The starting design was an antibody Fv modelled against a RimJ/RimL family protein N-acetyltransferase from Sphingomonadales. All structures and binding effects described here were inferred by computation, not observed in experiments.

Target sequence: MTKDDSLGLLVTLRDGDLTLEPLREEHRAALKAVCAEDQNIWEMYALSYAPDAFDDSFYKLLTNPARLPFAAVSGGEIAGVTAWIDANPRWLSAEIGNTYLSPRFRQNKVNGRMKRLLIAHGFACGLKRIQLCVDTRNERSQAACRKIGATLEGVLRNHMITWTGYLRDSAVFSIVERDRERLGY

Starting design: VH: QVQLVQSGAEVKKPGASVKVSCKGSGYTFKHYNIHWVRQAPGQRLEWIGEIFNYILYPYYNQKFKGRVTLTVDISASTAYMELSSLRSEDTAVYYCARSESADVDLNPMDVWGQGTLVTVSS VL: DVVMTQSPLSLPVTPGEPASISCRSSQSVLDGFGLNYLNWYLQKPGQSPQLLIYGASNRASGVPDRFSGSGSGTDFTLKISRVEAEDVGVYYCMQDFYSPRTFGQGTKVEIK

The predicted pose of the binder on its target:
């Protein structure tokens, strides 16, 4: 059974040497190795991809019906993960999240190109709203959202409990259809 | 008000090491990356590497990998470049420069330190 | 490494006249979304480099509008519409897409 993706959001996307591939089991080993290189960032994530939690988190991405996940491949190497979250074909909305990119792969602007691939594709599929939810403690990710031209809509108080048990507030950013021309989509 | 202030000039012998400091002020230090760039006399600018202060992760020009170490002390708002096994051709002015996070967009080196002359002579 | 090639390498100018500097990269610095990762810096005599232009055409804060950048992919141009005495120095282009980051040779702009 495939996940429900009536909008066609989960397809292979390309920009030069960067490819977002629908996540598959054969990506597991390479992603696990890549995530093992980075131990210090998982406190800000809803789930940990550190070695002792990786297999559970990967399973959740593959099997959760609310996720349409990708492996990010840069220069032929597995570089990270991202996903569409809570895609809604009635309201034409979705969130970009569950994003991890190994530090080794950030030199060639991969994070920004990855987000722009998803945003461009989401609008091409008919989305009217694309959102990003960021831990309010994560100032770098909030700055990234502002830099790509997303609008801060507010803060969801007590939005979720992270894998560490932390009760997280989330900043909600969005890009909507009327932003497309201003942002070049 | 945004400043990067570097340590003073150094004179070294071949084979020695040098550690140059770069102190940031007037901004939130961990939200910017620190680049290191050198300029030998009469030569073009040469990028040495970059450290992402938020994640404490260095990226090196492979020309210098194995001889250069980039580190940062966030609490002191100070970045460091250490270059080992010095040779006479390492004589140059060494600059630090900041850029916003490289993750999502255009992030040029917008503020530069004053430069640190390192002279390597026998 | 991506090679950045500037022309001319020396540019004597008369104050009030226009100036133009070319930069060519050995590989395209344009991504699939129209961003050109090409920056211009000015190093005035005895000073650190200062940012003039980023993303091929965006002026940095405080840079006068007599400076403009254009081009895409592999071919870029910096123009100064009317050169002033304070504009002397060495101009560098820099690509910010590939590791390692690389600079052009520099163009020395001098008053005749």
């Amino acid at each position: 059974m495939t996940k429900d993706d009536s909008l066609g959001l989960l397809v292979t996307l390309r920009d030069g040497d960067l490819t977002l591939e629908p996540l598959r089991e054969e990506h597991r080993a390479a992603l696990k190795a890549v995530c093992a290189e980075d131990q210090n960032i998982w406190e800000m994530y809803a789930l940990s991809y550190a070695p002792d939690a990786f297999d559970d988190s990967f399973y959740k991405l593959l099997t959760n019906p609310a996720r349409l996940p990708f492996a990010a491949v840069s220069g032929g190497e597995i570089a990270g993960v991202t996903a569409w979250i809570d895609a809604n074909p009635r309201w034409l909305s979705a969130e970009i999240g569950n994003t991890y990119l190994s530090p080794r792969f950030r030199q060639n602007k991969v994070n920004g190109r990855m987000k722009r691939l998803l945003i461009a594709h989401g609008f091409a599929c008919g989305l009217k709203r694309i959102q990003l939810c960021v831990d309010t403690r994560n100032e770098r990710s909030q700055a990234a959202c502002r830099k790509i031209g997303a609008t801060l809509e507010g803060v969801l108080r007590n939005h979720m409990i992270t894998w560490t048990g932390y009760l997280r507030d989330s900043a909600v950013f969005s890009i909507v259809e009327r932003d497309r021309e201003r942002l070049g989509y | 008000q945004v400043q990067l202030v570097q340590s003073g000039a150094e004179v070294k012998k071949p084979g020695a090491s040098v550690k140059v400091s770069c102190k940031g002020s007037g901004y939130t230090f961990k939200h910017y990356n620190i680049h290191w760039v050198r300029q030998a006399p009469g030569q073009r600018l040469e990028w040495i590497g970059e450290i992402f202060n938020y994640i404490l992760y260095p990226y090196y020009n492979q020309k210098f990998k194995g001889r250069v170490t980039l580190t940062v002390d966030i609490s002191a708002s100070t970045a460091y470049m250490e270059l080992s096994s010095l040779r006479s051709e390492d004589t140059a002015v060494y600059y630090c420069a900041r850029s916003e996070s490289a993750d999502v967009d255009l992030n040029p080196m917008d503020v530069w330190g004053q430069g640190t002359l390192v002279t390597v002579s026998s | 490494d991506v090679v950045m090639t500037q022309s001319p390498l020396s540019l004597p100018v008369t104050p009030g006249e226009p100036a133009s500097i070319s930069c060519r990269s050995s590989q395209s610095v344009l991504d699939g979304f129209g961003l050109n990762y090409l920056n211009w810096y000015l190093q005035k005599p005895g000073q650190s480099p200062q940012l003039l232009i980023y993303g091929a055409s965006n002026r940095a804060s405080g840079v006068p509008d007599r400076f403009s950048g254009s081009g895409s992919g592999t071919d870029f141009t910096l123009k100064i519409s009317r050169v002033e005495a304070e504009d002397v120095g060495v101009y560098y282009c820099m690509q910010d897409f590939y590791s390692p980051r690389t600079f052009g040779q520099g163009t020395k702009v001098e008053i005749k």

Numbering is sequential along each chain and follows no antibody scheme. Residues without a heavy-chain or light-chain label belong to the target.

The Fv sat on a largely basic surface of helices and loops. Acidic side chains in CDR-H3 paired with the helical residues Arg116, Arg140 and Lys147, while CDR-H2 rested on Arg140 and on the loop carrying Pro103 and Gln107. The light chain gathered around Lys109 and Arg113 and reached Asp15 on a strand.

## Variant 1: heavy-chain D103F

Heavy-chain Asp103, in CDR-H3, formed a salt bridge with Arg140. When D103F was applied, predicted binding went down sharply. The variant could not be placed reliably on the target, so its contacts were unknown. Removing this design's only salt bridge to Arg140 may have been the cause. The start remained the working design.

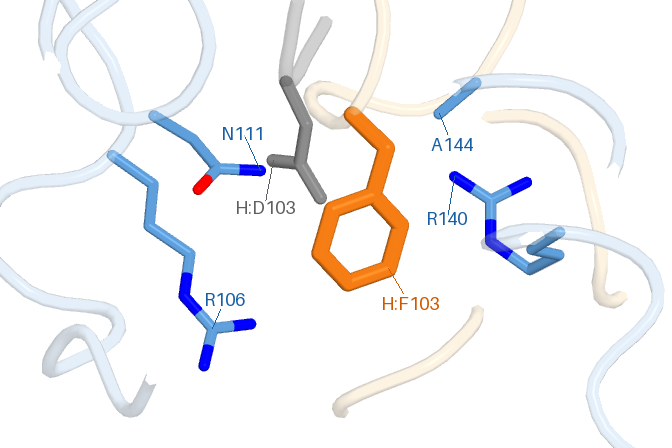
Heavy-chain D103F, with the old side chain in gray, the new one in orange, and target Arg106, Asn111, Arg140 and Ala144 in blue. Here and below, any dashes link polar atoms that lie close in one sampled model; a bond that most other predictions lack is treated as absent in the text.

## Variant 2: light-chain F97D

Light-chain Phe97, in CDR-L3, lay against Lys109 and Arg113. The F97D variant was predicted to bind far less strongly and was dropped. No dependable binding mode emerged. Lysine and arginine have long hydrocarbon stems, which a ring probably covered better than a short carboxylate could.

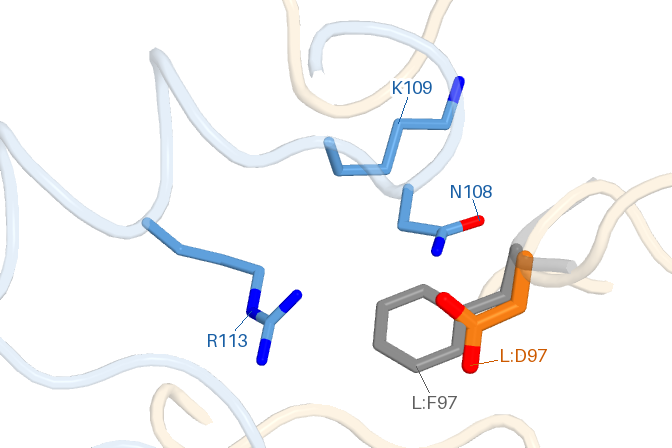
Light-chain F97D, superimposed on the earlier design's pose, with target Asn108, Lys109 and Arg113.

## Variant 3: heavy-chain F52D

Heavy-chain Phe52, in CDR-H2, only grazed Arg106 and Arg140. The F52D variant bound the target better in the prediction and became the working design. The aspartate made a salt bridge with Arg140, which apparently outweighed the loss of two hydrogen bonds from CDR-H3 to Arg140 and Lys147.

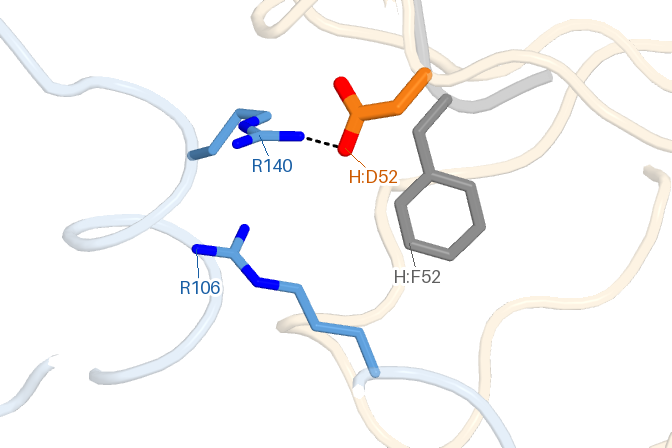
Heavy-chain F52D with target Arg106 and Arg140.

## Variant 4: heavy-chain D103Y

In the new working design, heavy-chain Asp103 hydrogen-bonded to Asn111. It seemed from the modelling that the D103Y variant bound about as strongly, and it was not kept. Tyrosine hydrogen-bonded to Arg106 and lay against it, Asn111 and Arg140. A ring could therefore fit, perhaps because heavy-chain Asp52 now paired with Arg140, although both side chain and background differed from variant 1.

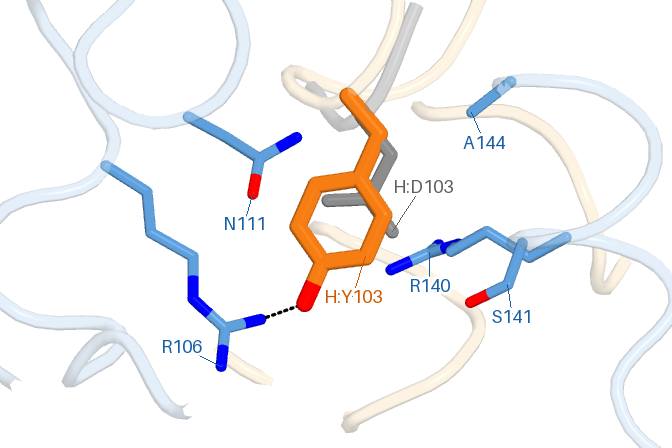
Heavy-chain D103Y among target Arg106, Asn111 and Arg140.

## Variant 5: heavy-chain Y54F and P58A

In CDR-H2, heavy-chain Tyr54 leaned on Arg140, while heavy-chain Pro58 had no lasting target contact. With Y54F and P58A applied, computed binding stayed flat, and neither was retained. Phenylalanine still covered Arg140 and alanine remained uninvolved, suggesting that the tyrosine hydroxyl added little.

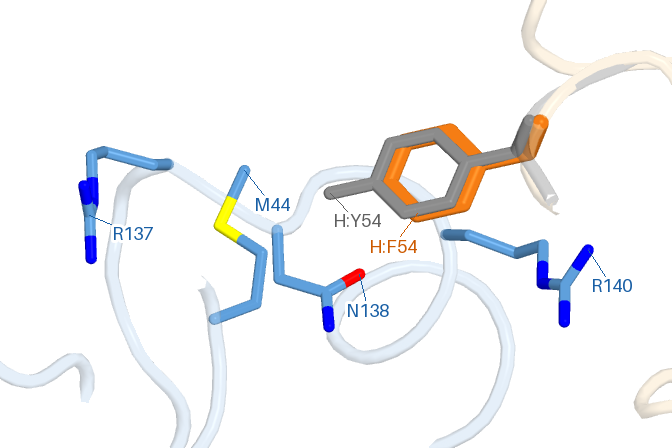
Heavy-chain Y54F near target Arg137, Asn138 and Arg140.

## Variant 6: heavy-chain Y59Q

Heavy-chain Tyr59, in CDR-H2, hydrogen-bonded to the Pro103 backbone and rested on Pro103 and Gln107. The Y59Q variant was expected to bind less strongly and was set aside. Glutamine preserved the hydrogen bond but not the packing, and light-chain Phe33 lost contact with Arg113. The ring's broad surface was probably what this loop needed.

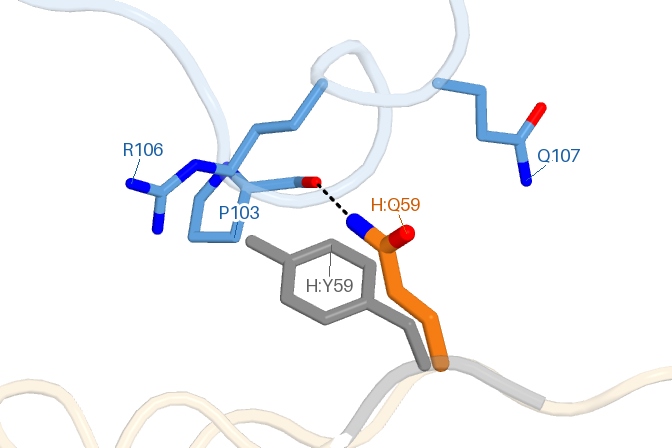
Heavy-chain Y59Q with target Pro103, Arg106 and Gln107.

## Variant 7: light-chain Y37D

Light-chain Tyr37, in CDR-L1, touched Lys109 and hydrogen-bonded to Arg116. The Y37D variant bound worse, as modelled, and was discarded. Aspartate formed a salt bridge with Lys109, but both tyrosine contacts disappeared, as did that between light-chain Phe33 and Arg113. Charged groups pay to shed water, so the new pair may have returned too little.

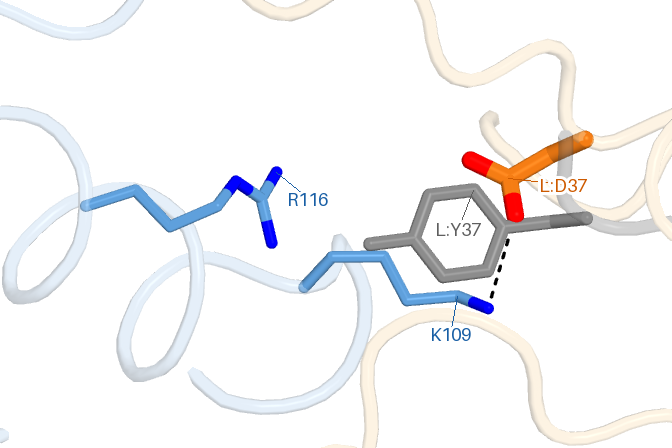
Light-chain Y37D with target Lys109 and Arg116.

## Variant 8: heavy-chain A102D

Heavy-chain Ala102, in CDR-H3, scarcely reached Arg106. The calculations suggested that the A102D variant bound more strongly than the working design, and the mutation was carried forward. Aspartate lay against Lys147 and formed a salt bridge with it, while neighbouring loop residues gained packing against Asn111 and gave up some elsewhere. An underused position had probably gained from complementing the target's charge.

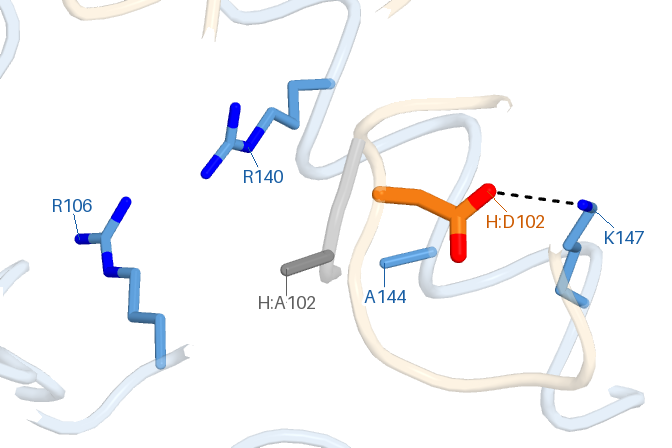
Heavy-chain A102D among target Arg106, Arg140, Ala144 and Lys147.

## Variant 9: heavy-chain H31T and light-chain F33Q

Heavy-chain His31, in CDR-H1, hydrogen-bonded to Glu139, and light-chain Phe33, in CDR-L1, covered Asp15, Arg113, Arg116 and Leu117. Applying H31T and F33Q left predicted binding level and the working design unchanged. Threonine touched Glu139 and Arg140, while glutamine hydrogen-bonded to Asp15 and the backbones of Arg113 and Leu117. New contacts may have balanced lost ones, but the two effects could not be separated.

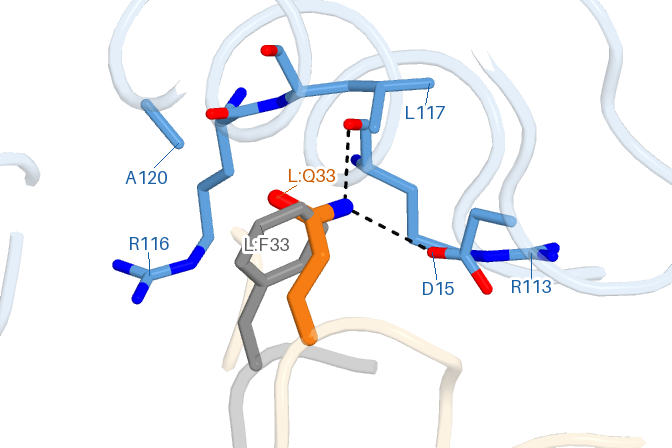
Light-chain F33Q with target Asp15, Arg113, Arg116 and Leu117.

## Variant 10: light-chain Y98H

Light-chain Tyr98, in CDR-L3, merely brushed Asn108. The Y98H variant was predicted to bind about as strongly and was not adopted. Histidine made the same glancing contact, as might be expected at the edge of an interface.

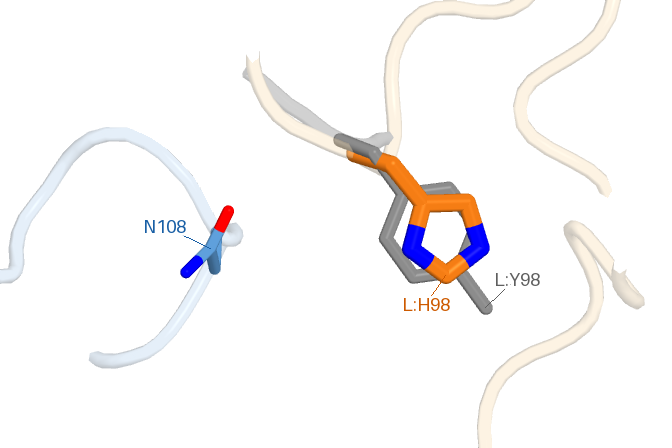
Light-chain Y98H beside target Asn108.

## Variant 11: light-chain F97D and S99L

In CDR-L3, light-chain Phe97 covered Lys109 and Arg113, and light-chain Ser99 hydrogen-bonded to Gln107. The variant with F97D and S99L bound far worse in the model and was rejected. Aspartate hardly reached the target, and leucine met Gln107 without a hydrogen bond. Because F97D alone had fared so badly, the missing ring was the likelier cause, though S99L may have contributed.

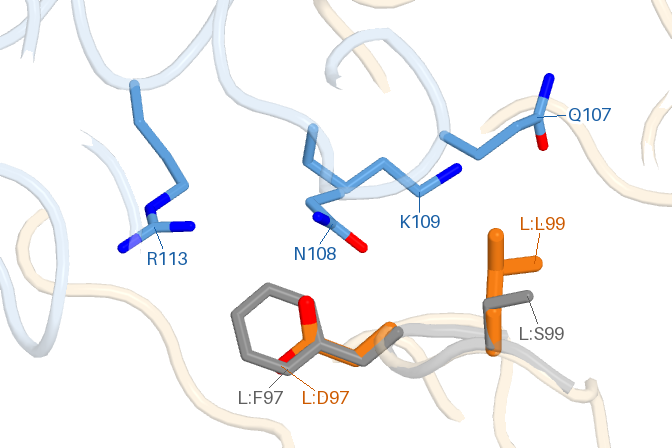
Light-chain F97D and S99L with target Gln107, Asn108, Lys109 and Arg113.

## Variant 12: heavy-chain D103N

Heavy-chain Asp103 now both packed against Asn111 and hydrogen-bonded to it. The D103N variant appeared to match the working design in computed binding and was not kept. Asparagine preserved the hydrogen bond and touched Ala144, while the loop traded a salt bridge to Lys147 for one to Arg116. Charge here seemed dispensable with heavy-chain Asp52 and Asp102 present.

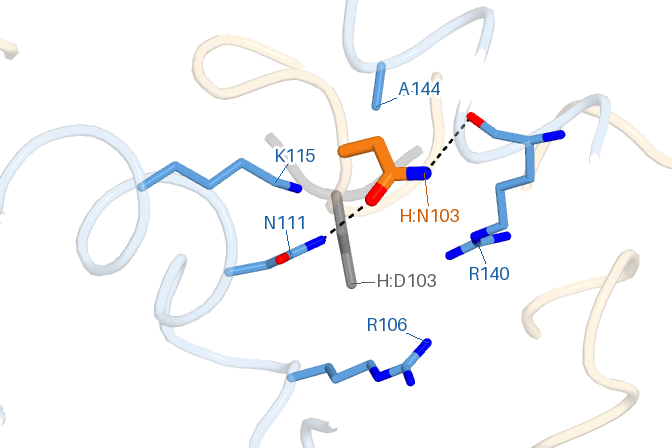
Heavy-chain D103N near target Asn111, Arg140 and Ala144.

## Variant 13: light-chain L30S and D96N

Light-chain Leu30, in CDR-L1, had no persistent target contact, while light-chain Asp96, in CDR-L3, formed a salt bridge with Lys109. When L30S and D96N were applied, predicted binding went up, and both entered the working design. Serine likewise found no steady partner, asparagine only skimmed Lys109, and light-chain Phe33 lost its packing against Arg113. These contacts did not explain the gain, and neither mutation could be credited alone.

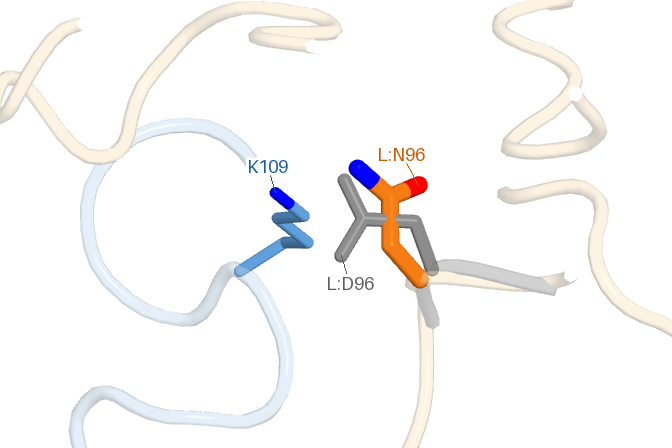
Light-chain D96N beside target Lys109.

## Variant 14: heavy-chain D52K

Heavy-chain Asp52 still paired with Arg140. The D52K variant was computed to bind less strongly, so aspartate stayed. Lysine lay against Arg106, while heavy-chain Asp103 left Asn111 to pair with Arg140. A positive charge near two arginines was probably unfavorable, consistent with aspartate outranking both lysine and phenylalanine here.

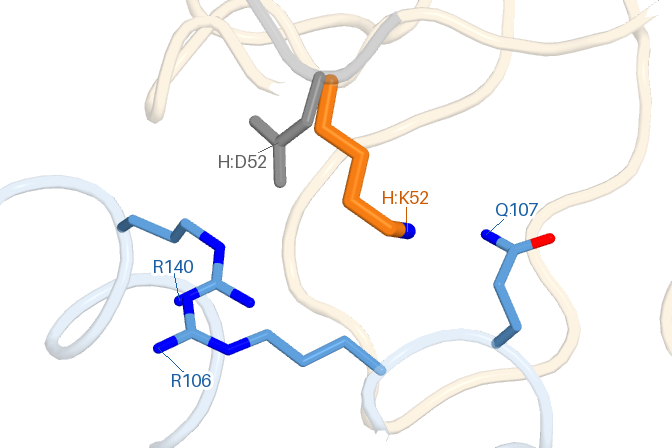
Heavy-chain D52K with target Arg106, Gln107 and Arg140.

## Variant 15: heavy-chain V104S

Heavy-chain Val104, in CDR-H3, nestled against Asn111, Gly112 and Ala144, with its backbone hydrogen-bonded to Arg116. The V104S variant bound about equally, by prediction, and was not retained. Serine touched Lys147 instead, and heavy-chain Asp105 gained a salt bridge with Arg116. Adjustments along the loop may have offset the lost contacts.

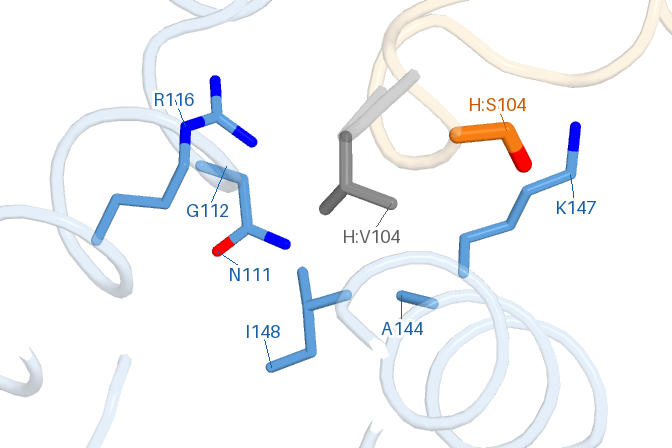
Heavy-chain V104S among target Asn111, Gly112, Arg116, Ala144 and Lys147.

## Variant 16: heavy-chain E50L

Heavy-chain Glu50, in CDR-H2, hydrogen-bonded to Gln107. In the model, the E50L variant seemed to bind about as strongly as the working design, which stood. Leucine packed against Gln107, which lost a hydrogen bond to light-chain Ser99 but gained others to heavy-chain Asn33 and Asp52. This exchange of partners plausibly evened out.

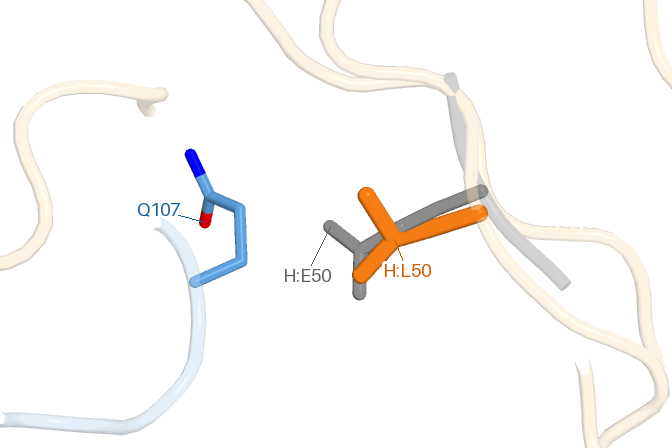
Heavy-chain E50L beside target Gln107.

## Variant 17: heavy-chain S101D

Heavy-chain Ser101, in CDR-H3, hydrogen-bonded to Arg140 through its own backbone. With S101D applied, expected binding stayed flat, and serine was kept. Aspartate added a salt bridge to Arg140, but its neighbours lost contacts with Lys147 and Asn111. Since Arg140 already had an acidic partner, another may have offered little.

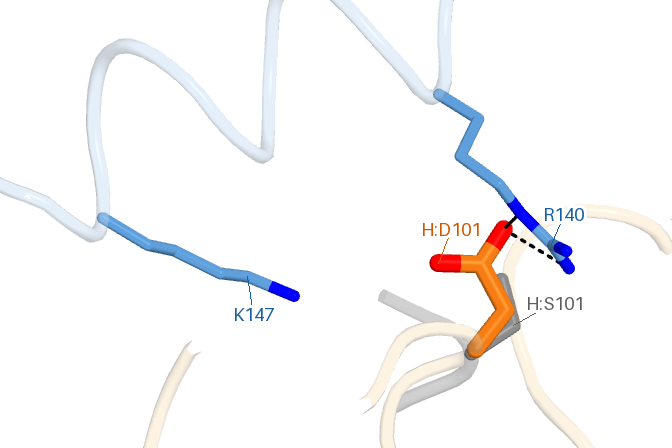
Heavy-chain S101D with target Arg140 and Lys147.

## The final design and the target's preferences

The best design overall was variant 13, carrying heavy-chain F52D and A102D with light-chain L30S and D96N. Its predicted binding was far better than that of the start, and its interface was modelled with confidence.

Final design: VH: QVQLVQSGAEVKKPGASVKVSCKGSGYTFKHYNIHWVRQAPGQRLEWIGEIDNYILYPYYNQKFKGRVTLTVDISASTAYMELSSLRSEDTAVYYCARSESDDVDLNPMDVWGQGTLVTVSS VL: DVVMTQSPLSLPVTPGEPASISCRSSQSVSDGFGLNYLNWYLQKPGQSPQLLIYGASNRASGVPDRFSGSGSGTDFTLKISRVEAEDVGVYYCMQNFYSPRTFGQGTKVEIK

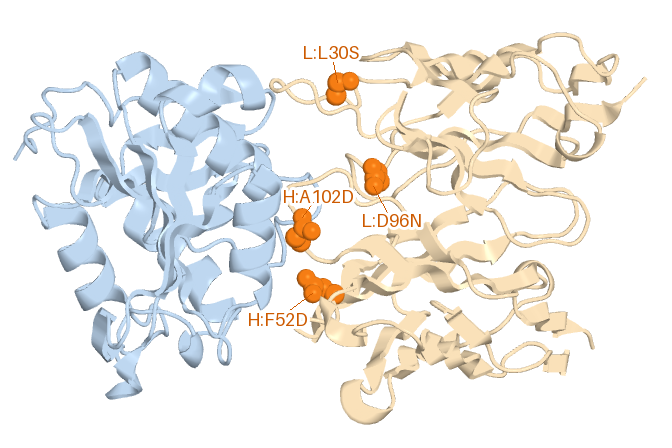
The final complex, with the target in pale blue, the binder in pale orange, and side chains that differ from the start as orange spheres.

The predictions favored acids at heavy-chain positions 52 and 102, facing Arg140 and Lys147. Along the target's stretch from Pro103 to Arg113 they favored aromatic rings: heavy-chain Tyr59 on Pro103 and Gln107, light-chain Tyr37 on Lys109, and above all light-chain Phe97 across Lys109 and Arg113. Light-chain Ser30 and Asn96 were favored as a pair, for reasons that remained unclear.

Heavy-chain positions 50, 101 and 104 and light-chain position 98 tolerated the mutations tried. Heavy-chain position 103 accepted tyrosine or asparagine once heavy-chain Asp52 was present, though phenylalanine had fared very badly before that.

The predictions argued against lysine at heavy-chain position 52, against leaving Arg140 without an acidic partner, and against trading a well-packed ring for aspartate merely because a basic residue lay nearby. On this target, added acids were favored where the old side chain had made little contact.